The target is a regulator of ribonuclease activity B domain-containing protein, possibly a single domain of it: MQRNPDLYPNDDNGDTLWHIAQQGVDLSKPREIAFSVVFPTKESALEFSVTLLRFEQKVRCCHYAENTAFPMDVTVYPTMVPSYKAISAFEEELATEAKPLGGLNDGWEFSVDTKDA

The starting design is an antibody Fv: VH: EVQLQESGPSLVKPSQTLSLTCSVTGDSLTFYAESWIRKFPGNKLEYMGYITYSDNTYYHPSLKSRISITRDTSKNQHYLQLSSVTTEDTATYYCANASLNYWGEGTLVTVSA VL: DIVLTQSPATLSVTPGDSVSLSCRASQSVSSRLHWYQQKSHESPRLLIKYASSRESGIPSRFSGSGSGTDFTLSINSVETEDFGMYFCQQDYDPPYTFGGGTKLEIK

Folding the sequences together gives this model.
Amino acid sequence: MQRNPDLYPNDDNGDTLWHIAQQGVDLSKPREIAFSVVFPTKESALEFSVTLLRFEQKVRCCHYAENTAFPMDVTVYPTMVPSYKAISAFEEELATEAKPLGGLNDGWEFSVDTKDA
Amino acid sequence: EVQLQESGPSLVKPSQTLSLTCSVTGDSLTFYAESWIRKFPGNKLEYMGYITYSDNTYYHPSLKSRISITRDTSKNQHYLQLSSVTTEDTATYYCANASLNYWGEGTLVTVSA
Amino acid sequence: DIVLTQSPATLSVTPGDSVSLSCRASQSVSSRLHWYQQKSHESPRLLIKYASSRESGIPSRFSGSGSGTDFTLSINSVETEDFGMYFCQQDYDPPYTFGGGTKLEIK
Repeated sequence: MQRNPDLYPNDDNGDTLWHIAQQGVDLSKPREIAFSVVFPTKESALEFSVTLLRFEQKVRCCHYAENTAFPMDVTVYPTMVPSYKAISAFEEELATEAKPLGGLNDGWEFSVDTKDA
Repeated sequence: EVQLQESGPSLVKPSQTLSLTCSVTGDSLTFYAESWIRKFPGNKLEYMGYITYSDNTYYHPSLKSRISITRDTSKNQHYLQLSSVTTEDTATYYCANASLNYWGEGTLVTVSA
Repeated sequence: DIVLTQSPATLSVTPGDSVSLSCRASQSVSSRLHWYQQKSHESPRLLIKYASSRESGIPSRFSGSGSGTDFTLSINSVETEDFGMYFCQQDYDPPYTFGGGTKLEIK
């Protein structure tokens, strides 16, 4: 299949979605997507998590010792159709909320059930 | 960029219901909640309540019996209703997101017989 | 309810002066204390989030400090555009509350 640059722009998100589509994954279905945001301190990660919980988001906060500058990972699990536009918009909302706490977006992923593949 | 704008009547009679609309334009916000705040004469600010994208509400305890916050996602709007108003409800009313970093322009509502 | 007490109520200064505005909470709000500016005929504008994090587009002459119960907004070399009302706000524990405000006015 050919890469449509309107659906898969030439950037990290477009590349990632293109590779997933090439695996035969149906990108038209709503999916729970894991977005990671990393923090330099436990306190900042916890404050970010409180804000997400008030927005009724599903979150997980854990220590990630391999990243000495940003050891705290907060993962949030919204459900959406995984389009380039929806994913990029959600990352922008996360970056806006994370910036005053020193947080940085650290990518996204979703699992594919074998019956969906 | 998100933009918020309040609309509704500027004059309401005592005992009536105050009804305001907040219209949200610009980039879509997927997990923000929508808030209402009012500013009384004399510069006192009161956080009135919010509604989430799943229609869960929080209301200030002093308003709980009179306030209703609702929304219509198809119109990108949320609404404030405050029943049984008195002159003490005269204020400038603002809509904002729950984190209070995006505010509307505000609308003055006067409650007068 | 968490009461936020701002002092002074009014602060009269000449442009170029440096000032500090106080906000004291009746119980700890950790770092969930935020500062707003409101000029005449405008809506509130977020200046400082989480006690010390300056919002994007806010001049560097504004800074915030404190945690727990005692918080300070500092303006280094006040400019004529800075006159107006300043409010602190907490979102640590419901009901969320604002301080009574400090009016910054020209001497």

The structures here are computed, not measured, so read every effect on binding as a prediction. Numbering is sequential along each chain.

The antibody sits against a largely helical surface. Its heavy-chain CDR-H1 lies on target F55, F90 and E93, while CDR-H2 hydrogen-bonds to the target loop residue E56. Light-chain R32 forms a salt bridge with target E47, CDR-L2 rests on target P100, and CDR-L3 hydrogen-bonds through its backbone to target R54. Each variant is compared with the reference, the best design so far.

What happens with heavy-chain N56→D/S99→N and light-chain Y96→N? N56 hydrogen-bonds to target E56, while S99 grazes target E97 and Y96 grazes target R54.

The variant is predicted to be strongly deleterious and has no reliable pose. An aspartate beside target E56 could replace a hydrogen bond with repulsion, though the other mutations may contribute.

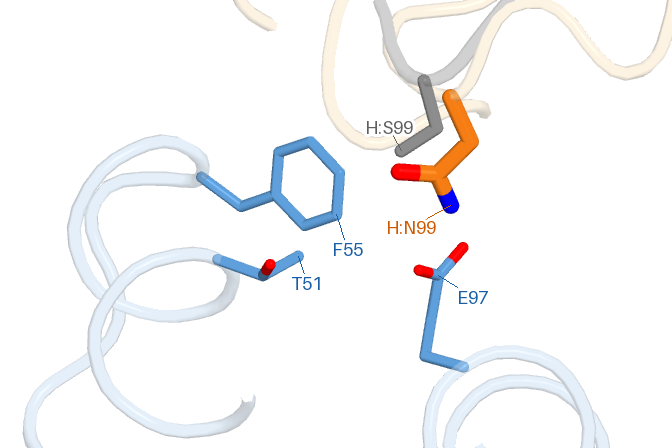
Heavy-chain S99→N, overlaid on the reference pose near target T51, F55 and E97, with the old side chain gray, the new one orange and the target blue. The close-ups each come from a single predicted structure, whose polar contacts are dashed; the description keeps to bonds found in a majority of the models.

How does heavy-chain T30→I/Y53→F fare with light-chain R32→Y? T30 hydrogen-bonds to target E93 and Y53 to the backbone of target E56, while R32 bonds with target E47 and T51.

It scores far below the reference, and its placement is uncertain. Losing two hydroxyls and a positive charge plausibly removes too many polar anchors.

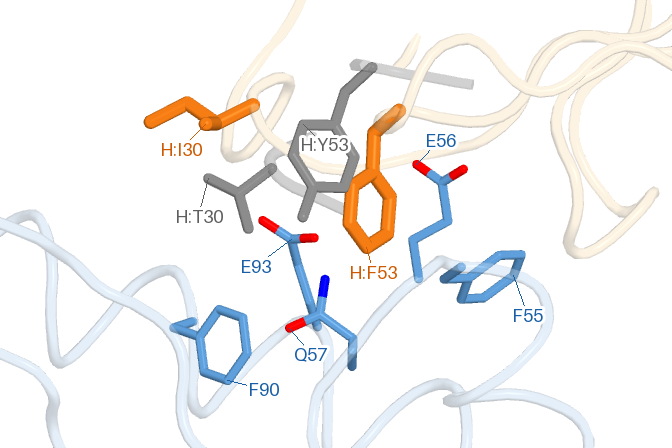
Heavy-chain T30→I/Y53→F, overlaid on the reference pose near target E56 and E93.

What about heavy-chain Y53→T/N56→Y with light-chain S31→N/Y92→E? The heavy-chain pair bonds to target E56, S31 brushes target E47, and the Y92 backbone bonds to target R54.

The combination is predicted to be strongly deleterious, with no dependable binding mode. Changing the size of two partners of target E56 may spoil the fit around that loop.

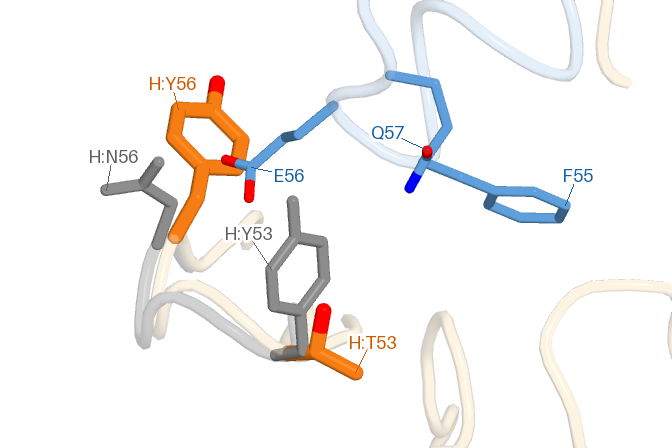
Heavy-chain Y53→T/N56→Y, overlaid on the reference pose near target F55, E56 and Q57.

Suppose heavy-chain T30→I/Y32→F/Y53→F is combined with light-chain R32→Y? This revisits the polar contacts with target E93, E56 and E47, and also alters Y32, which lies against target F55 and E97.

The variant scores far below the reference and lacks a trustworthy pose. The other three mutations already fare badly together, so little can be learned about Y32→F.

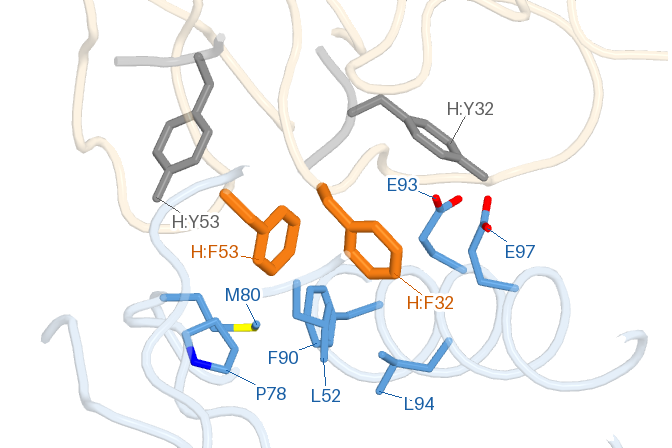
Heavy-chain Y32→F/Y53→F among target L52, P78, F90 and E93.

What does heavy-chain Y32→H/Y53→A/S99→R do? Y32 contacts target F55 and E97, Y53 bonds to the target E56 backbone, and S99 just reaches target E97.

It is predicted to be strongly deleterious, and no clear pose emerges. Arginine could in principle pair with target E97, but it may be too bulky here, or the two tyrosines may be missed.

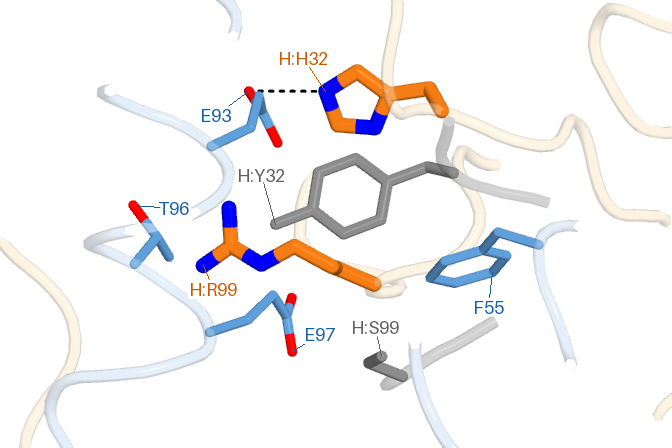
Heavy-chain Y32→H/S99→R near target F55, E93, T96 and E97.

How does the interface respond to heavy-chain N101→L with light-chain Y50→D/Y96→F? Y50 covers target P100 and L101, whereas N101 and Y96 only skim target T96 and R54, respectively.

This variant scores below the reference, without a well-defined pose. Y50→D is a reasonable suspect, since it puts a charge where a ring covered nonpolar side chains.

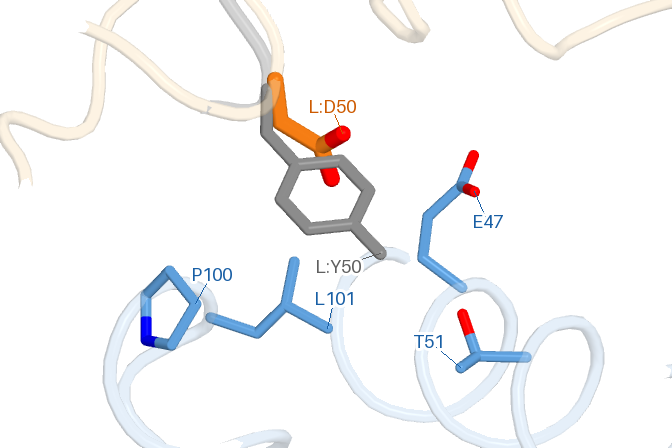
Light-chain Y50→D, overlaid on the reference pose near target P100 and L101.

What comes of heavy-chain N56→S/A98→G/Y102→W? N56 bonds to target E56, A98 rests against target F55, and Y102 lightly touches target T96.

The set is predicted to be beneficial, and all three mutations enter the reference. S56 keeps the hydrogen bond, G98 eases away from target F55, and W102 packs against target T96, as heavy-chain N101 now does. Light-chain S56 gains a bond to target K99, while light-chain K49 loses its salt bridge with target E97. Fuller coverage of this helix may explain the gain, but no single mutation can be credited.

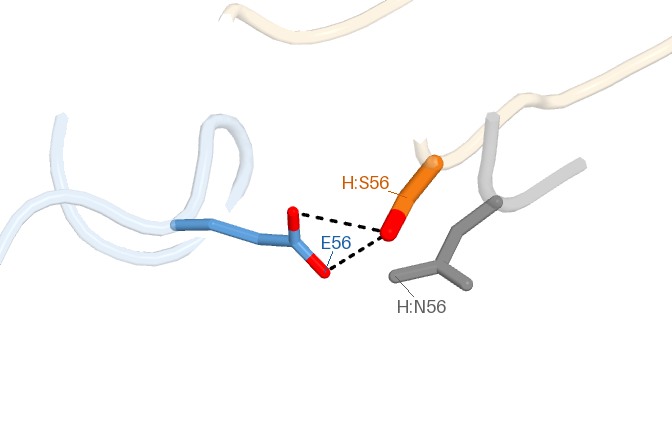
Heavy-chain N56→S beside target E56.

Where does heavy-chain F31→P/Y32→L/W102→Y with light-chain Y96→F lead? In the new reference, F31 contacts target A86, A89 and F90 and makes backbone hydrogen bonds to target Q57 and E93. Y32 sits among target L52, F55, F90 and their neighbors, W102 lies on target T96, and Y96 bonds to target R54.

The variant scores far above the reference and replaces it. P31 rests on target A89, F90 and E93, while L32 keeps most of the tyrosine's contacts. The restored Y102 and heavy-chain N97 both hydrogen-bond to target E93, and F96 stays against target R54 without its bond. Leucine may suit the largely nonpolar pocket, and proline may stiffen the loop, although their effects are not separated.

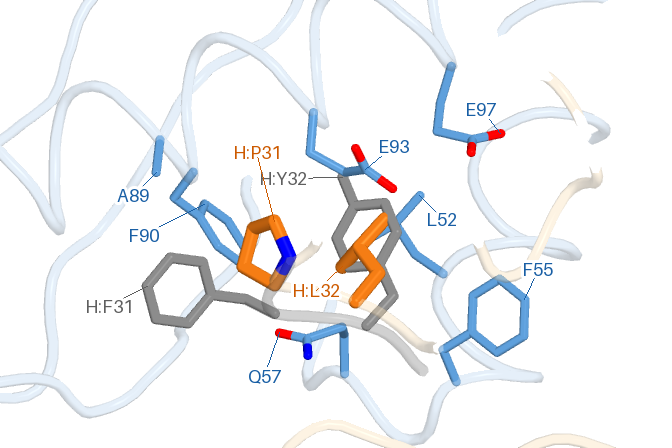
Heavy-chain F31→P/Y32→L among target L52, F55, F90 and E93.

What is the effect of heavy-chain L29→G with light-chain Y92→F/D93→S? L29 grazes target A89 and E93, Y92 grazes target R54, and D93 has no persistent contact.

It is predicted to be neutral, so the reference stays. G29 and S93 remain peripheral. F92 makes a backbone bond to target R54, but heavy-chain N97 loses its bond to target E93, and heavy-chain P31 and Y53 lose some packing. These shifts may roughly cancel.

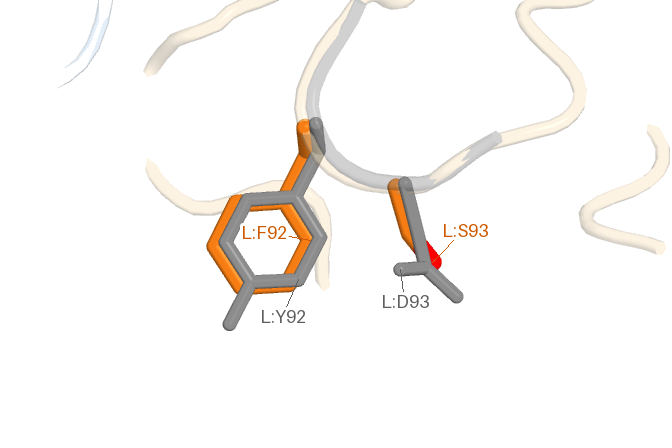
Light-chain Y92→F/D93→S, with no target residue close enough to be drawn.

How does heavy-chain L29→M/N97→I perform with light-chain R32→P? L29 lies at the edge near target A89, N97 bonds to target E93, and R32 engages target E47 and T51.

The variant is predicted to be strongly deleterious and cannot be placed reliably. Neither isoleucine nor proline can supply those side-chain hydrogen bonds, which probably weakens both chains' hold.

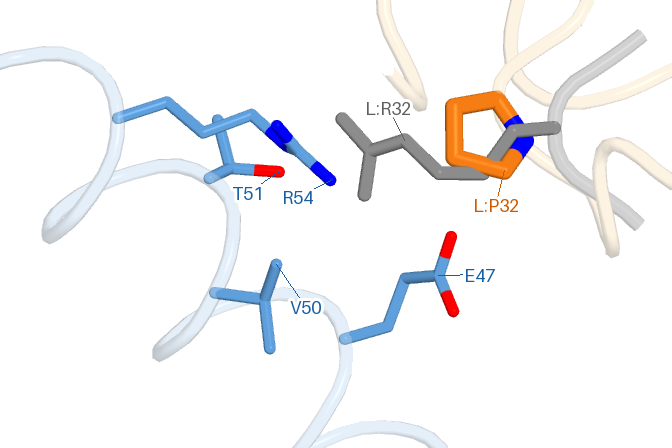
Light-chain R32→P near target E47, V50, T51 and R54.

What follows from heavy-chain L32→I/Y50→E/Y102→R? L32 fills the pocket around target L52, F55 and F90, Y50 lies against target F55, and Y102 bonds to target E93.

This scores far below the reference. I32 no longer reaches target L52, Q57 or E97, E50 puts a charge against target F55, and R102 finds no lasting partner. Heavy-chain S54 and N97 also lose hydrogen bonds, despite new contacts elsewhere. Isoleucine branches nearer the backbone than leucine and may fill the pocket less well.

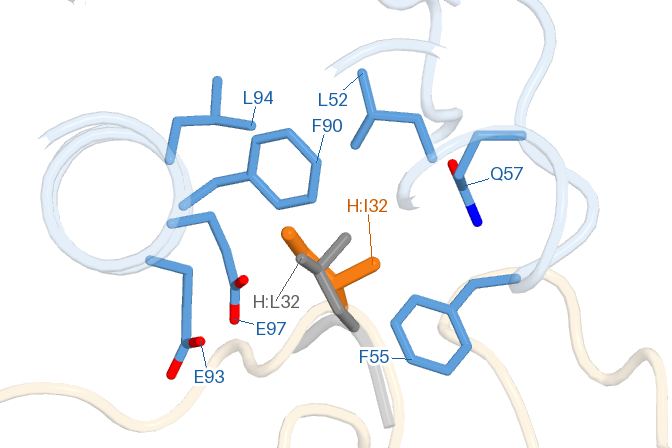
Heavy-chain L32→I among target L52, F55, Q57 and F90.

What if heavy-chain L29→G is paired with light-chain E55→M/D93→S? L29 only brushes target A89 and E93, and neither acidic residue contacts the target consistently.

The variant is predicted to be beneficial and becomes the reference. M55 packs against target P100, while G29 and S93 add no contacts. Those two mutations also appeared in the neutral variant, which points to M55, though that variant carried light-chain Y92→F as well. Methionine plausibly suits the proline ring better than a carboxylate does.

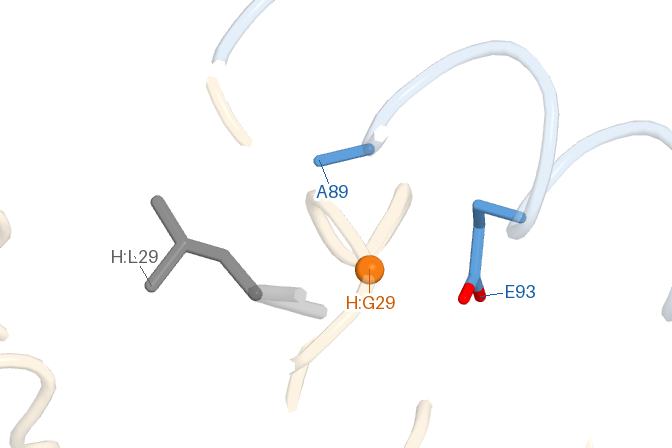
Heavy-chain L29→G near target A89 and E93.

How does heavy-chain Y53→F/S54→G with light-chain D91→W compare? Y53 now rests on target Q57, S54 bonds to target E56, and the D91 backbone bonds to target R54.

It scores far below the reference. W91 keeps its backbone bond and reaches target F55, but G54 loses contact, F53 merely skims target Q57 and P78 to M80, and heavy-chain L32 leaves target E97. A looser hold on the target loop probably outweighs the contacts gained.

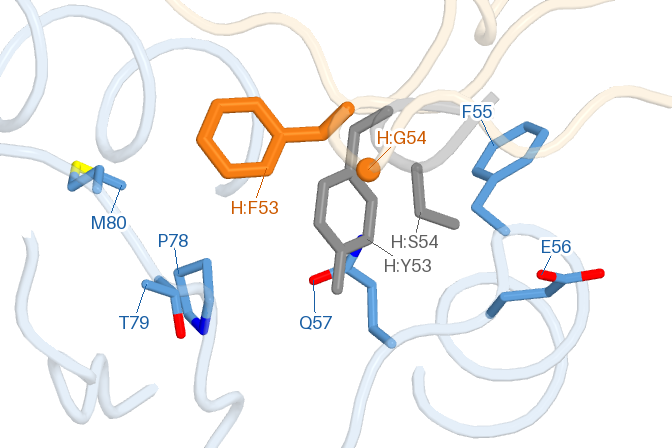
Heavy-chain Y53→F/S54→G near target E56, Q57 and P78 to M80.

What happens when heavy-chain P31→F/Y53→F joins light-chain R32→Y/Y92→F? In this reference P31 just touches target E93, Y53 lies on target Q57, R32 bonds with target E47 and T51, and the Y92 backbone bonds to target R54.

The combination is predicted to be deleterious. F31 packs against target E93, F53 against target P78 and F90, and the new light-chain Y32 against target E47 and V50. The salt bridge disappears, along with the bonds from light-chain 92 and heavy-chain S54. Extra aromatic packing and new light-chain hydrogen bonds apparently do not compensate.

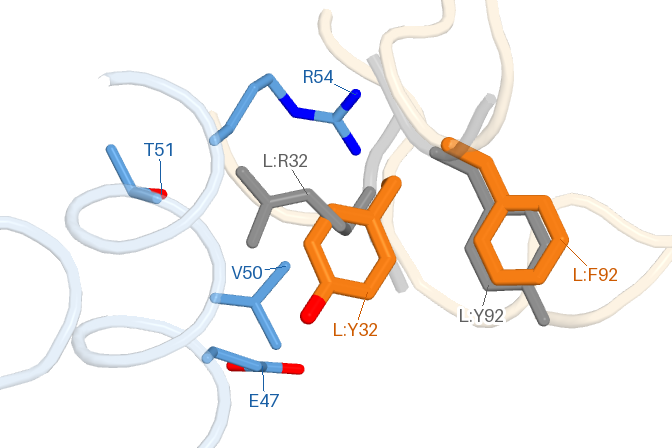
Light-chain R32→Y/Y92→F near target E47, V50, T51 and R54.

What does heavy-chain G29→A/T52→S/S54→G/G98→R bring? G29 grazes target A89, T52 and S54 bond to target E56, and both T52 and, faintly, G98 touch target F55.

The variant is predicted to be strongly deleterious, with its pose unresolved. Arginine may not fit where only glycine or alanine has sat, and G54 again removes a hydroxyl that served target E56.

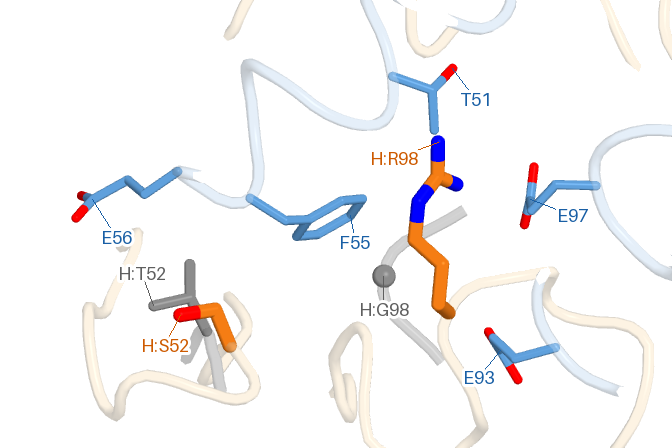
Heavy-chain T52→S/G98→R near target F55, E56, E93 and E97.

And heavy-chain S28→I/T52→Y with light-chain Y50→Q? S28 skims target A89, T52 contacts target F55 and E56, and Y50 covers target P100 and L101.

This variant scores far below the reference and yields no convincing pose. Tyrosine may crowd the target loop, while glutamine, like aspartate earlier, offers no ring for target P100.

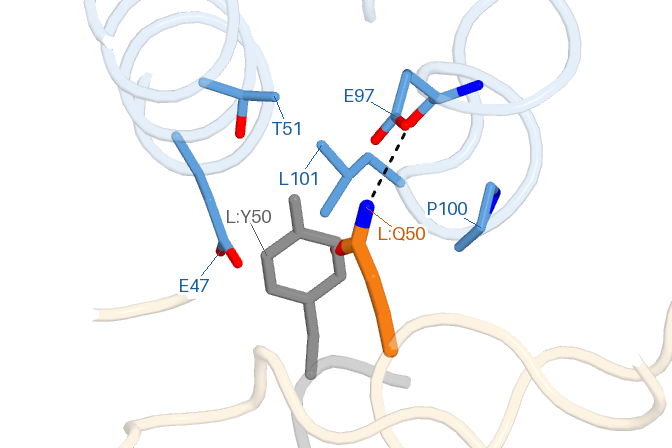
Light-chain Y50→Q near target T51, P100 and L101.

What results from heavy-chain T30→N/Y53→S with light-chain D91→Q? T30 lies on target A89 and F90, with a backbone-to-backbone bond to A89. Y53 rests on target Q57, and the D91 backbone bonds to target R54.

The set is predicted to be strongly deleterious. N30 moves to target T79 and M80, S53 bonds to target Q57, and Q91 keeps its backbone bond. Other hydrogen bonds appear, but heavy-chain S54 loses target E56 and heavy-chain L32 loses target E97. The heavy chain seems to shift into a less favorable position.

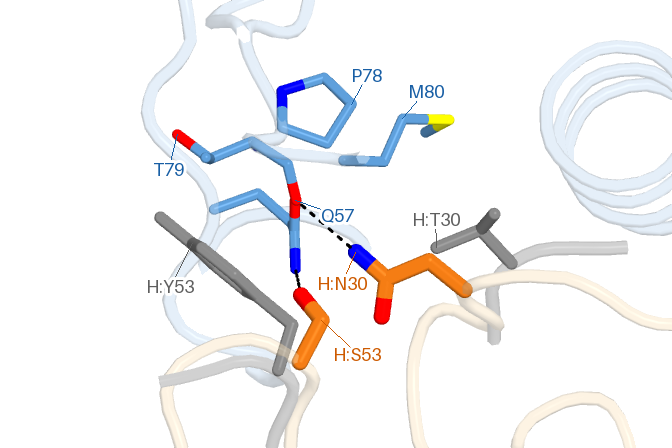
Heavy-chain T30→N/Y53→S near target Q57, T79 and M80, with the old binder overlaid on the new pose.

The best design carries heavy-chain L29→G/F31→P/Y32→L/N56→S/A98→G and light-chain E55→M/D93→S/Y96→F. It scores far above the start and has a confidently predicted interface.

Its sequence is: VH: EVQLQESGPSLVKPSQTLSLTCSVTGDSGTPLAESWIRKFPGNKLEYMGYITYSDSTYYHPSLKSRISITRDTSKNQHYLQLSSVTTEDTATYYCANGSLNYWGEGTLVTVSA VL: DIVLTQSPATLSVTPGDSVSLSCRASQSVSSRLHWYQQKSHESPRLLIKYASSRMSGIPSRFSGSGSGTDFTLSINSVETEDFGMYFCQQDYSPPFTFGGGTKLEIK

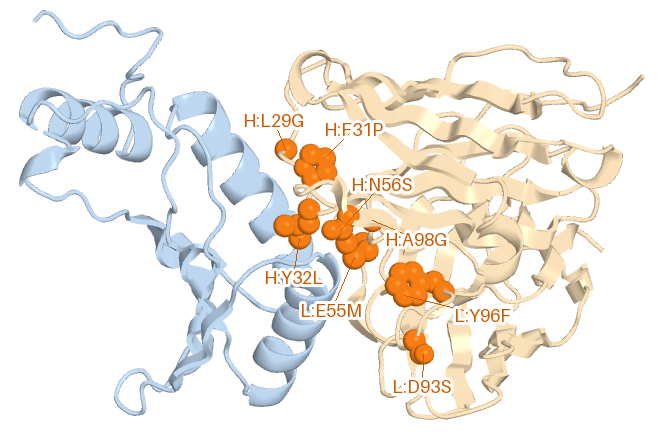
The final complex, with the target pale blue, the binder pale orange and the side chains that differ from the start as orange spheres.

For this target, the predictions favor a nonpolar center bordered by polar anchors, with the caution that no mutation was tested alone. Leucine at heavy-chain 32 fills the pocket around target L52, F55 and F90, helped by heavy-chain T30 and Y50, and heavy-chain 98 stays small. Hydroxyls at heavy-chain 52, 54 and 56 hold target E56, while those at 99 and 102 meet target E97 and E93. Light-chain R32 pairs with target E47, the backbone of light-chain 91 and 92 bonds to target R54, and light-chain Y50 and M55 give target P100 a nonpolar surface.

The predictions argue against acidic or bulky replacements beside target E56, charges against target F55, and losing the ring at light-chain 50. Every variant that replaces heavy-chain Y53, heavy-chain S54 or light-chain R32 scores below its reference, so those residues are best kept.